# Fitting a Nanobody to a Strand Edge on a Ribosome Hibernation Factor

The site studied here poses a mixed chemical problem. Its centre is a strand surface where greasy side chains alternate with polar ones, and its rim carries charges of both signs. A binder must cover the greasy parts, satisfy the polar ones and match the charges, all at once. The target is ribosome hibernation promoting factor from a member of the Planctomycetota, a protein of a family that helps bacteria store idle ribosomes. The structures and the binding effects described below were all computed, and none was measured.

Target sequence: MSALENITIVARHLEITEAIKNYALQKAQKIKKFFEWILQIQVTLDIDGDNSHRAEMIVSVSRGPAMVAVASNPDMYRSIDLVVDKIEAQLKKHKGKIQTKIVRRKKPSTTETEGLESGAGA

The binder is a nanobody, a single antibody domain that reaches its target mainly through three loops, CDR1 to CDR3. Its residues are numbered sequentially along the chain shown, not by an antibody scheme.

Starting binder sequence: QVQLVESGGGLVQAGGSLRLSCAASGFTIDRAFIAWYRQAPGKEREWVAAIFPNGDRKKYADSVKGRFTISRDNAKNTVYLQMNSLKPEDTAVYYCYVQYNGPYWGQGTQVTVSA

Modelled complex:
């Protein structure tokens, strides 16, 4: 299984350089390596205005809802950095929930049909 | 508009089989990441099976390997989960999940496996 099987970089309405593609891929690979319960990462790079580059990251995980973040900036590298920061924050919060359940094995999260639920986070 | 509609859930005795369907509309599923998740009462939603966008590689959670099969029919724009040798612990609401240009969830279909 190649390292790229679970990471997809998509460009919409623009042609990205190999440098930008590799930058996004490197960031996603680091995230996936740190959080073993990640199933799939998709990074979408787009234009949402004349001087606005949009980066979106969608992370599918083995437990819980998908994690989504979006950022826009005149510099695509900055948009990628911002969206990665947002996703890392969500992933770290989720990791805390998983570690709490493993150690304590009490009050698991309730239903997550609408989104993240923190009922057993302590 | 994008929709995912699950069907095929129901009550079944242990050892039985069910086939879940997820009909997609508003986009085509042929290059999407496709998965089934389930959520039992008092538990968080957990992944069950997935089809990855490149090469149609399939992966399964350890708890269902050898019993469940995920598939898709691109002509019908439909995803399936064949569930065999069902156990009471498979009781859950099953959700279709598709990631294409954003994450999309179905509303879920109840599967109840009686002892």
């Amino acid at each position: 299984m190649s390292a790229l099987e679970n990471i997809t970089i998509v460009a919409r309405h623009l042609e990205i350089t190999e440098a930008i593609k590799n930058y996004a891929l490197q960031k996603a690979q680091k995230i996936k390596k740190f959080f073993e319960w990640i199933l799939q990462i998709q990074v979408t790079l787009d234009i949402d205005g004349d001087n606005s580059h949009r980066a979106e990251m969608i992370v599918s995980v083995s437990r819980g809802p998908a994690m989504v973040a979006v950022a826009s900036n005149p510099d695509m590298y900055r948009s990628i950095d911002l969206v990665v920061d947002k996703i890392e924050a969500q992933l770290k919060k989720h990791k805390g929930k998983i570690q709490t359940k493993i150690v304590r094995r009490k009050k698991p999260s309730t239903t997550e049909t609408e989104g993240l639920e923190s009922g057993a986070g302590a | 508009q994008v929709q995912l509609v699950e069907s095929g859930g129901g009550l079944v005795q242990a050892g039985g089989s069910l086939r879940l369907s997820c009909a997609a509309s508003g986009f085509t599923i042929d290059r999407a990441f496709i998965a089934w998740y389930r959520q039992a009462p008092g538990k968080e939603r957990e992944w069950v099976a997935a089809i990855f966008p490149n090469g149609d590689r399939k992966k399964y959670a350890d708890s269902v390997k050898g019993r469940f099969t995920i598939s898709r029919d691109n002509a019908k724009n439909t995803v399936y989960l064949q569930m065999n040798s069902l156990k009471p612990e498979d009781t859950a609401v099953y959700y279709c999940y598709v990631q294409y240009n954003g994450p999309y969830w179905g509303q879920g279909t109840q599967v109840t496996v009686s002892a």

In the starting model, the binder's F33 (CDR1) packed on the target's L39, Q40 and S60. In CDR2, F52 lay on N6 and R57 formed a salt bridge with E5. In CDR3, Y97 hydrogen-bonded to S60, Q99 packed on Q42 and I58, the backbone of Y100 hydrogen-bonded to Q42, and P103 packed on I58 and V68. The binder's framework contributed too: W47 packed on L39 and S62, while E44 and E46 made salt bridges with K101 and R63. Each variant below altered the best design so far, which at the outset was this one.

1. The first variant changed F to L at position 33, Y to K at 97, Y to F at 100 and G to F at 102. The binder bearing these four changes was predicted to engage the target far less tightly than the starting design did, so the starting design was kept. F33 and Y97 had supplied packing on the strand, and Y97 a hydrogen bond to S60. The model could no longer place the variant reliably, so its new contacts cannot be read. Losing two aromatic rings may have contributed, but the changes were not separated.

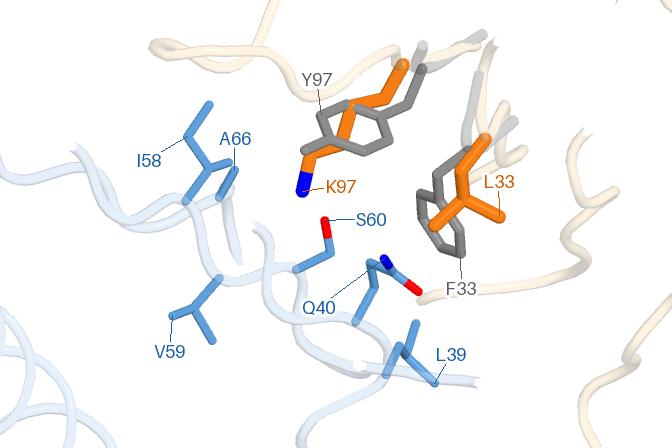
F to L at position 33 and Y to K at position 97, near target residues L39, Q40, S60 and A66, with the old side chains gray, the new ones orange, the target's residues blue, and the variant laid onto the earlier pose. Each close-up shows one of several predicted models, with close polar atoms joined by dashes; the discussion ignores those that don't recur across predictions.

2. The next variant changed F to I at position 52, N to G at 54, Q to S at 99 and Y to W at 100. Put simply, these changes were predicted to make the binder stick to the target less tightly, and the starting design remained the best. I52 still packed on N6, and the backbone of W100 kept its hydrogen bond to Q42. S99, however, made only slight contact where Q99 had packed on Q42 and I58, and G54 lost a light touch on E5. The shorter side chain at 99 probably left the strand less well covered, though it was not tested alone.

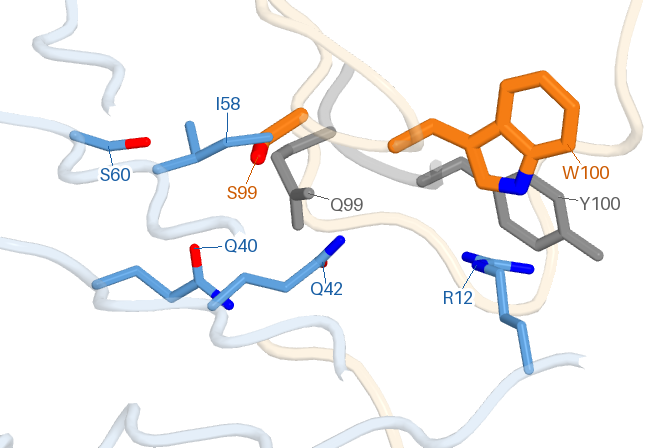
Q to S at position 99 and Y to W at position 100, near target residues Q40, Q42, I58 and S60.

3. This variant changed F to L at position 33, N to L at 54, R to Y at 57 and N to D at 101. Together, by prediction, they probably impaired binding, and by a large margin; the starting design stayed in place. R57 had paired its positive charge with the target's E5, and uncharged tyrosine cannot do so. That loss may have mattered, as may the loss of F33's ring, but no dependable placement emerged and the four effects cannot be divided.

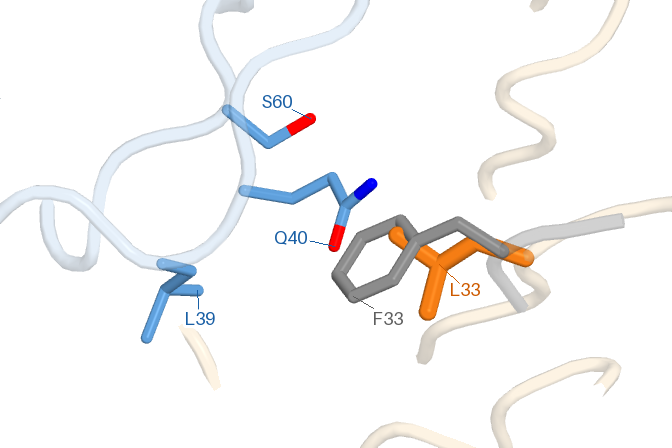
F to L at position 33, near target residues L39, Q40 and S60, with the variant laid onto the earlier pose.

4. Here F became L at position 33, P became D at 53, N became D at 101 and P became T at 103. The binder bearing these changes was expected to engage the target far less tightly than the best design so far, which was again retained. P103 had packed on the greasy pair I58 and V68, while P53 and N101 had made only light contacts. Threonine is more polar than proline and may suit that greasy patch less well. Again the model gave no trustworthy arrangement, and no single change can be blamed.

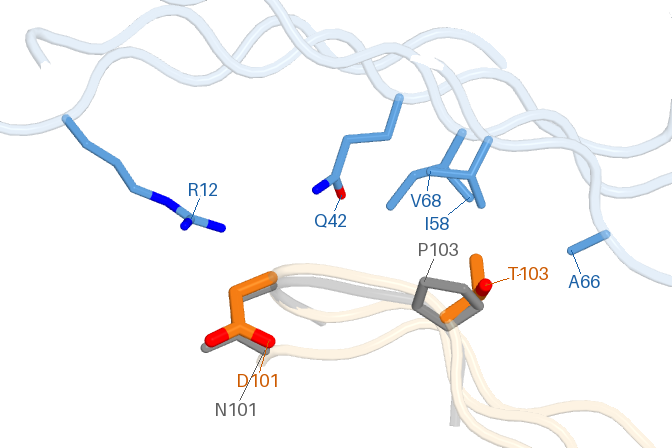
N to D at position 101 and P to T at position 103, near target residues R12, Q42, I58 and V68, with the variant laid onto the earlier pose.

5. A single change followed: Y to D at position 97, in CDR3. Put simply, it was predicted to make this binder stick to the target far less tightly, so the tyrosine was kept. Y97 had hydrogen-bonded to S60 and packed on S60 and A66. Aspartate is small and charged and has no ring to cover that surface, which may be why the modelled complex lost its definition.

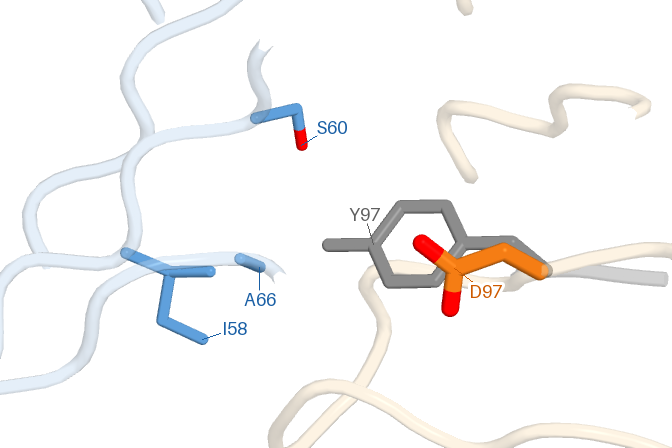
Y to D at position 97, near target residues I58, S60 and A66.

6. The same position was then changed from Y to F. By prediction, this probably impaired binding severely, and the best design so far was unchanged. Phenylalanine keeps the aromatic ring and loses only the hydroxyl group. Since the placement again became unreliable, the hydrogen bond to S60 appears to matter, and the ring alone did not seem to be enough.

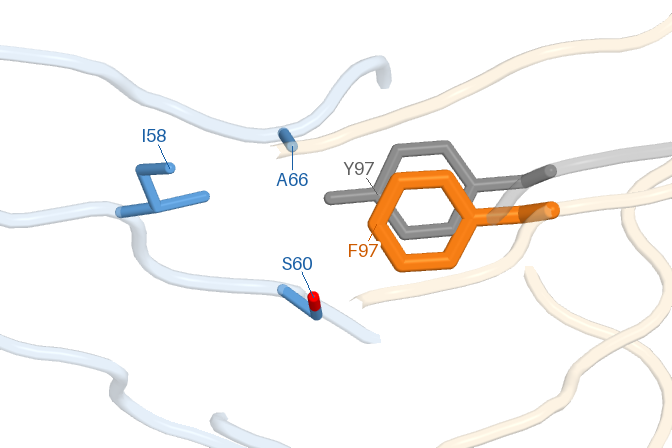
Y to F at position 97, near target residues I58, S60 and A66.

7. Attention returned to CDR1, with F to Y at position 33 as the only change. The binder bearing it was predicted to engage the target far less tightly than the best design so far did, and F33 was retained. The new side chain differs by one hydroxyl group. Against L39, Q40 and S60, that added polar group may have been hard to accommodate, though the uncertain model does not show how.

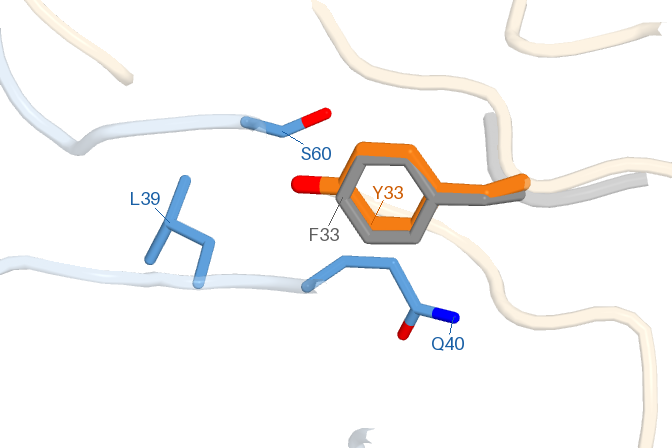
F to Y at position 33, near target residues L39, Q40 and S60, with the variant laid onto the earlier pose.

8. Position 33 was next changed from F to R. Put simply, this was predicted to make the binder stick to the target far less tightly, and the phenylalanine stayed. Arginine replaces a greasy ring with a long, positively charged chain, a poor exchange for a residue that had packed on L39. The model again offered no firm placement.

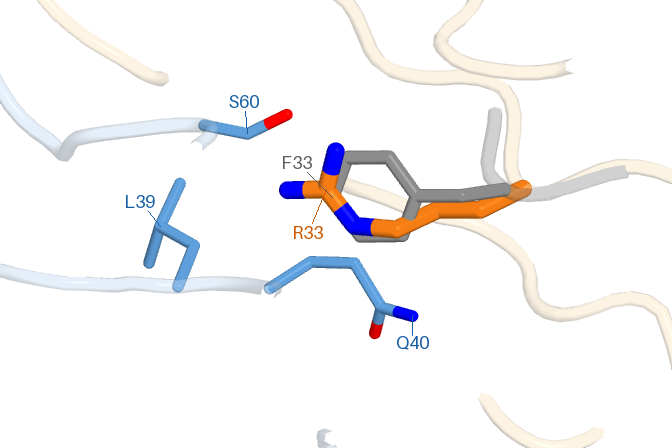
F to R at position 33, near target residues L39, Q40 and S60, with the variant laid onto the earlier pose.

9. In CDR2, F was changed to Y at position 52. By prediction, this probably improved binding, and the variant became the best design so far. Y52 still packed on N6, as F52 had, and its side chain gained a hydrogen bond to the backbone of L39. Here the added hydroxyl found a partner without costing the ring its contact, which likely explains the gain.

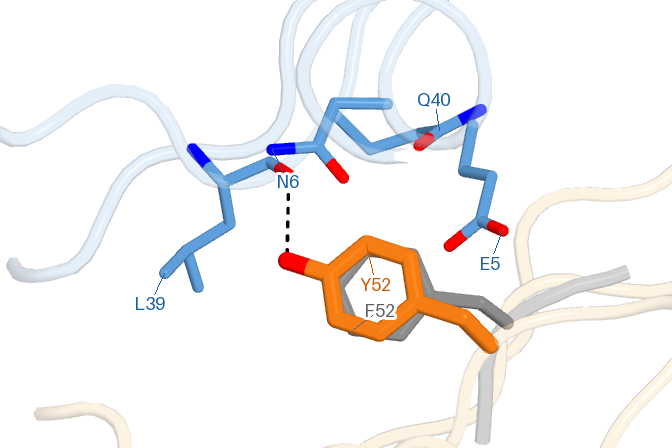
F to Y at position 52, near target residues E5, N6, L39 and Q40.

10. To that design was added Q to L at position 99, in CDR3. The binder bearing this change was predicted to engage the target more tightly than the best design so far did, and it took over that role. Q99 had packed on Q42 and I58 and had hydrogen-bonded to S60 and to the backbone of I58. L99 gave up both hydrogen bonds but kept the packing. A greasy side chain probably suits I58 better than a polar one, enough to outweigh the lost bonds.

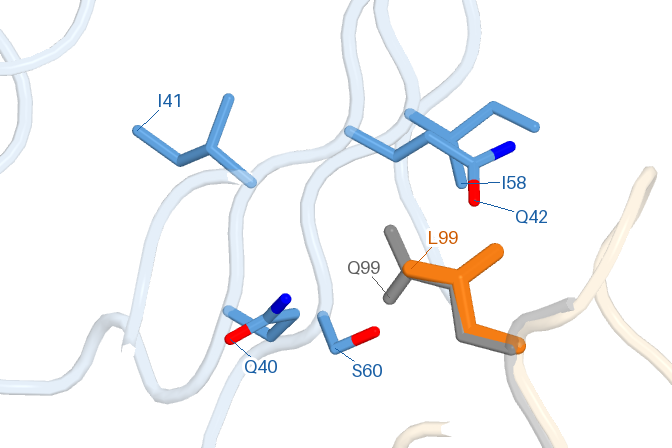
Q to L at position 99, near target residues Q40, Q42, I58 and S60.

11. This variant changed Y to D at position 52, K to F at 59, N to T at 101 and G to I at 102. Put simply, the set was predicted to make the binder stick to the target far less tightly, so none of it was carried forward. D52 still packed on N6 but lost the hydrogen bond to the backbone of L39, and T101 lost N101's hydrogen bond to R12. F59 and I102 added only slight contacts. A negative charge at 52, close to the target's E5, may also have been unfavorable, but the changes came together.

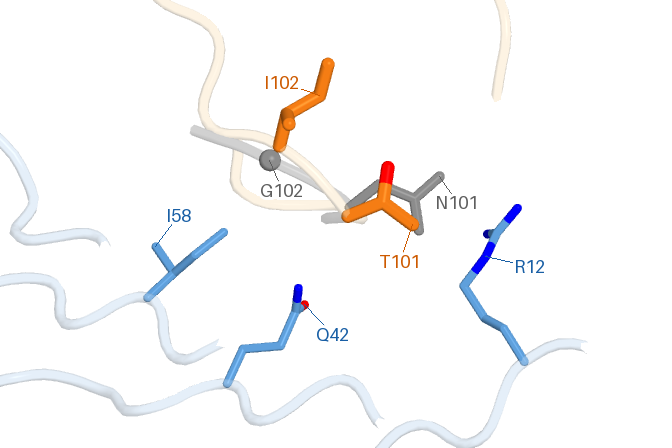
N to T at position 101 and G to I at position 102, near target residues R12, Q42 and I58.

12. Next, Y became L at position 52, K became H at 59, Y became M at 100 and P became L at 103. By prediction, the combination probably impaired binding, and the best design so far held its place. L52 moved its packing from N6 to E5 and could not make the tyrosine's hydrogen bond. L103 only grazed the surface on which P103 had packed. The backbone of M100 did gain a hydrogen bond to Q42, and P53 packed on Q40, but these gains apparently did not compensate.

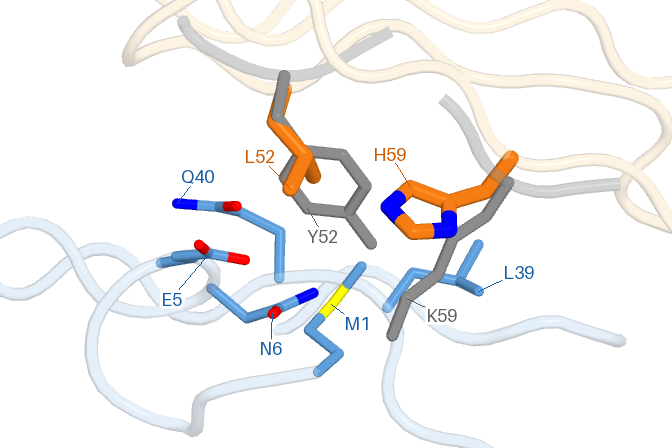
Y to L at position 52 and K to H at position 59, near target residues E5, N6, L39 and Q40.

13. In CDR1, D was changed to S at position 30. The binder bearing this change was predicted to engage the target about as tightly as the best design so far did, and the aspartate was kept. Neither side chain made steady contact with the target, so little effect would be expected from the swap.

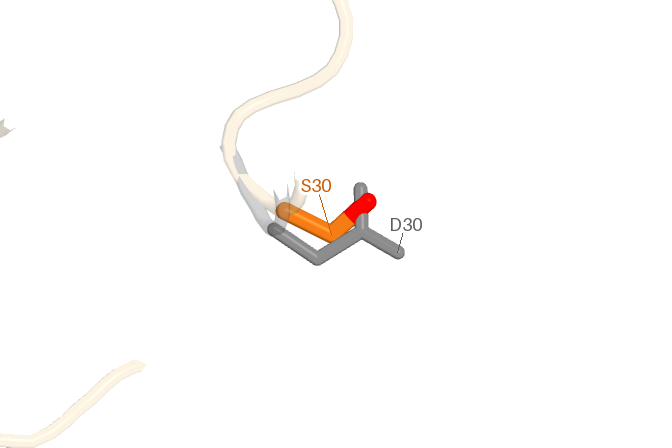
D to S at position 30, where no target residue is close enough to be drawn.

14. This variant changed Y to R at position 52, Y to H at 97, Y to Q at 100 and G to F at 102. Put simply, it was predicted to stick to the target far less tightly, and the best design so far went unaltered. The whole binder shifted on the target. R52 packed on E5 and N6 but lost the hydrogen bond to L39, while H97 kept its hydrogen bond to S60 without the packing. The smaller ring at 97 may have covered less surface, though the shift and the other changes obscure its share.

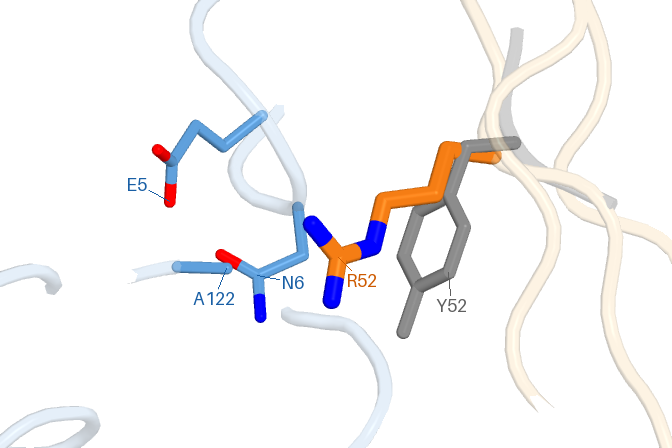
Y to R at position 52, near target residues E5, N6 and A122, with the old binder laid onto the new pose.

15. P was then changed to K at position 103, in CDR3. By prediction, this probably impaired binding, and P103 was retained. The proline had packed on I58 and A66; the lysine packed on A66 and V68 instead, while L99 gained contact with Q40. A charged side chain is probably a poor match for this greasy patch.

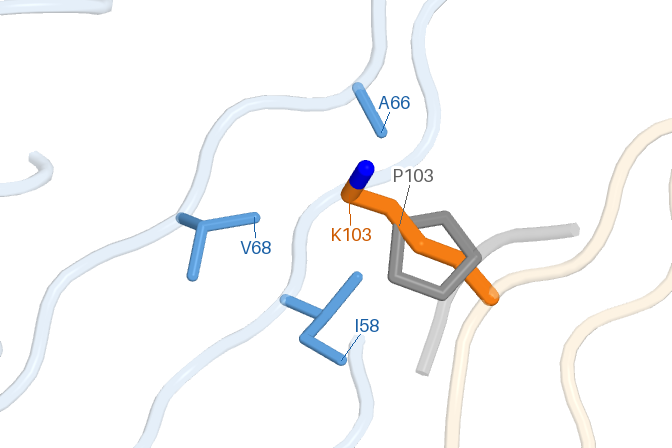
P to K at position 103, near target residues I58, A66 and V68.

16. The last variant changed P to A at position 53, N to V at 54, D to G at 56 and Y to R at 100. The binder bearing these changes was predicted to engage the target more tightly than the best design so far did, and it replaced that design. The binder shifted, V54 and Y52 both packed on E5, and the backbone of R100 hydrogen-bonded to Q42. Y52 lost its hydrogen bond to L39 in the process. Fuller contact around E5 may account for the gain, but the four changes were never separated.

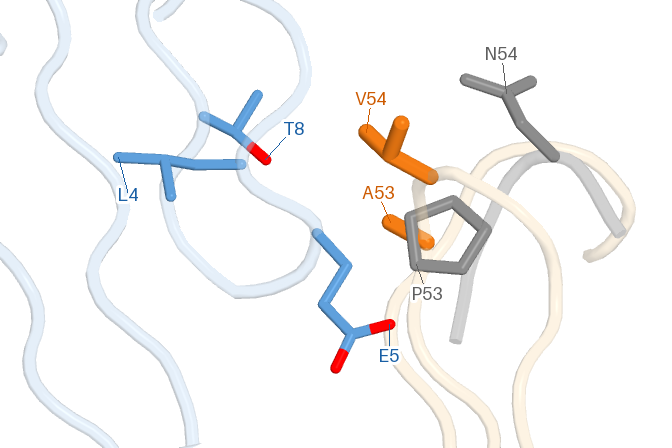
P to A at position 53 and N to V at position 54, near target residues L4, E5 and T8, with the old binder laid onto the new pose.

This last variant was the best overall, and its predicted binding was far stronger than that of the starting design. It carries Y52, A53, V54, G56, L99 and R100.

Final binder sequence: QVQLVESGGGLVQAGGSLRLSCAASGFTIDRAFIAWYRQAPGKEREWVAAIYAVGGRKKYADSVKGRFTISRDNAKNTVYLQMNSLKPEDTAVYYCYVLRNGPYWGQGTQVTVSA

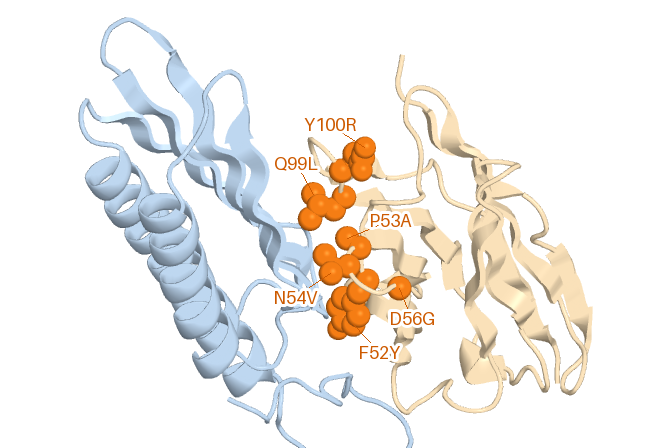
The whole final complex, with the target pale blue, the binder pale orange, and the side chains that differ from the start shown as orange spheres.

What does this target want from a binder? The predictions favor phenylalanine at position 33, against L39 and Q40: tyrosine and arginine each failed there alone, and leucine appeared only in losing combinations. They favor tyrosine at 97, which offers both a ring and a hydrogen bond to S60; phenylalanine and aspartate were each much worse. At 99, a greasy side chain large enough to cover I58 and Q42 is preferred, with leucine predicted to beat glutamine. At 103, proline suits the greasy patch around I58 and A66, and lysine is best avoided.

At 52, tyrosine improved on phenylalanine. Its hydrogen bond to L39 seems helpful but not indispensable, since the final design lacks it. Aspartate, leucine, isoleucine and arginine at 52 appeared only in losing combinations. Near E5, the predictions favor keeping R57 for its salt bridge and V54 for added packing, though neither was tested alone. At 100, the backbone contact with Q42 recurs with several side chains, so the benefit of arginine itself remains uncertain. Bulky residues at 102 appeared only in losing sets, which is a reason for caution rather than proof.

The framework contacts, including W47 on L39 and S62 and the salt bridges to K101 and R63, were never varied, so their value is inferred from the model alone. Overall, the predictions favor well-matched aromatic and greasy side chains along the strand, a polar group only where it finds a partner, and positive charge facing E5.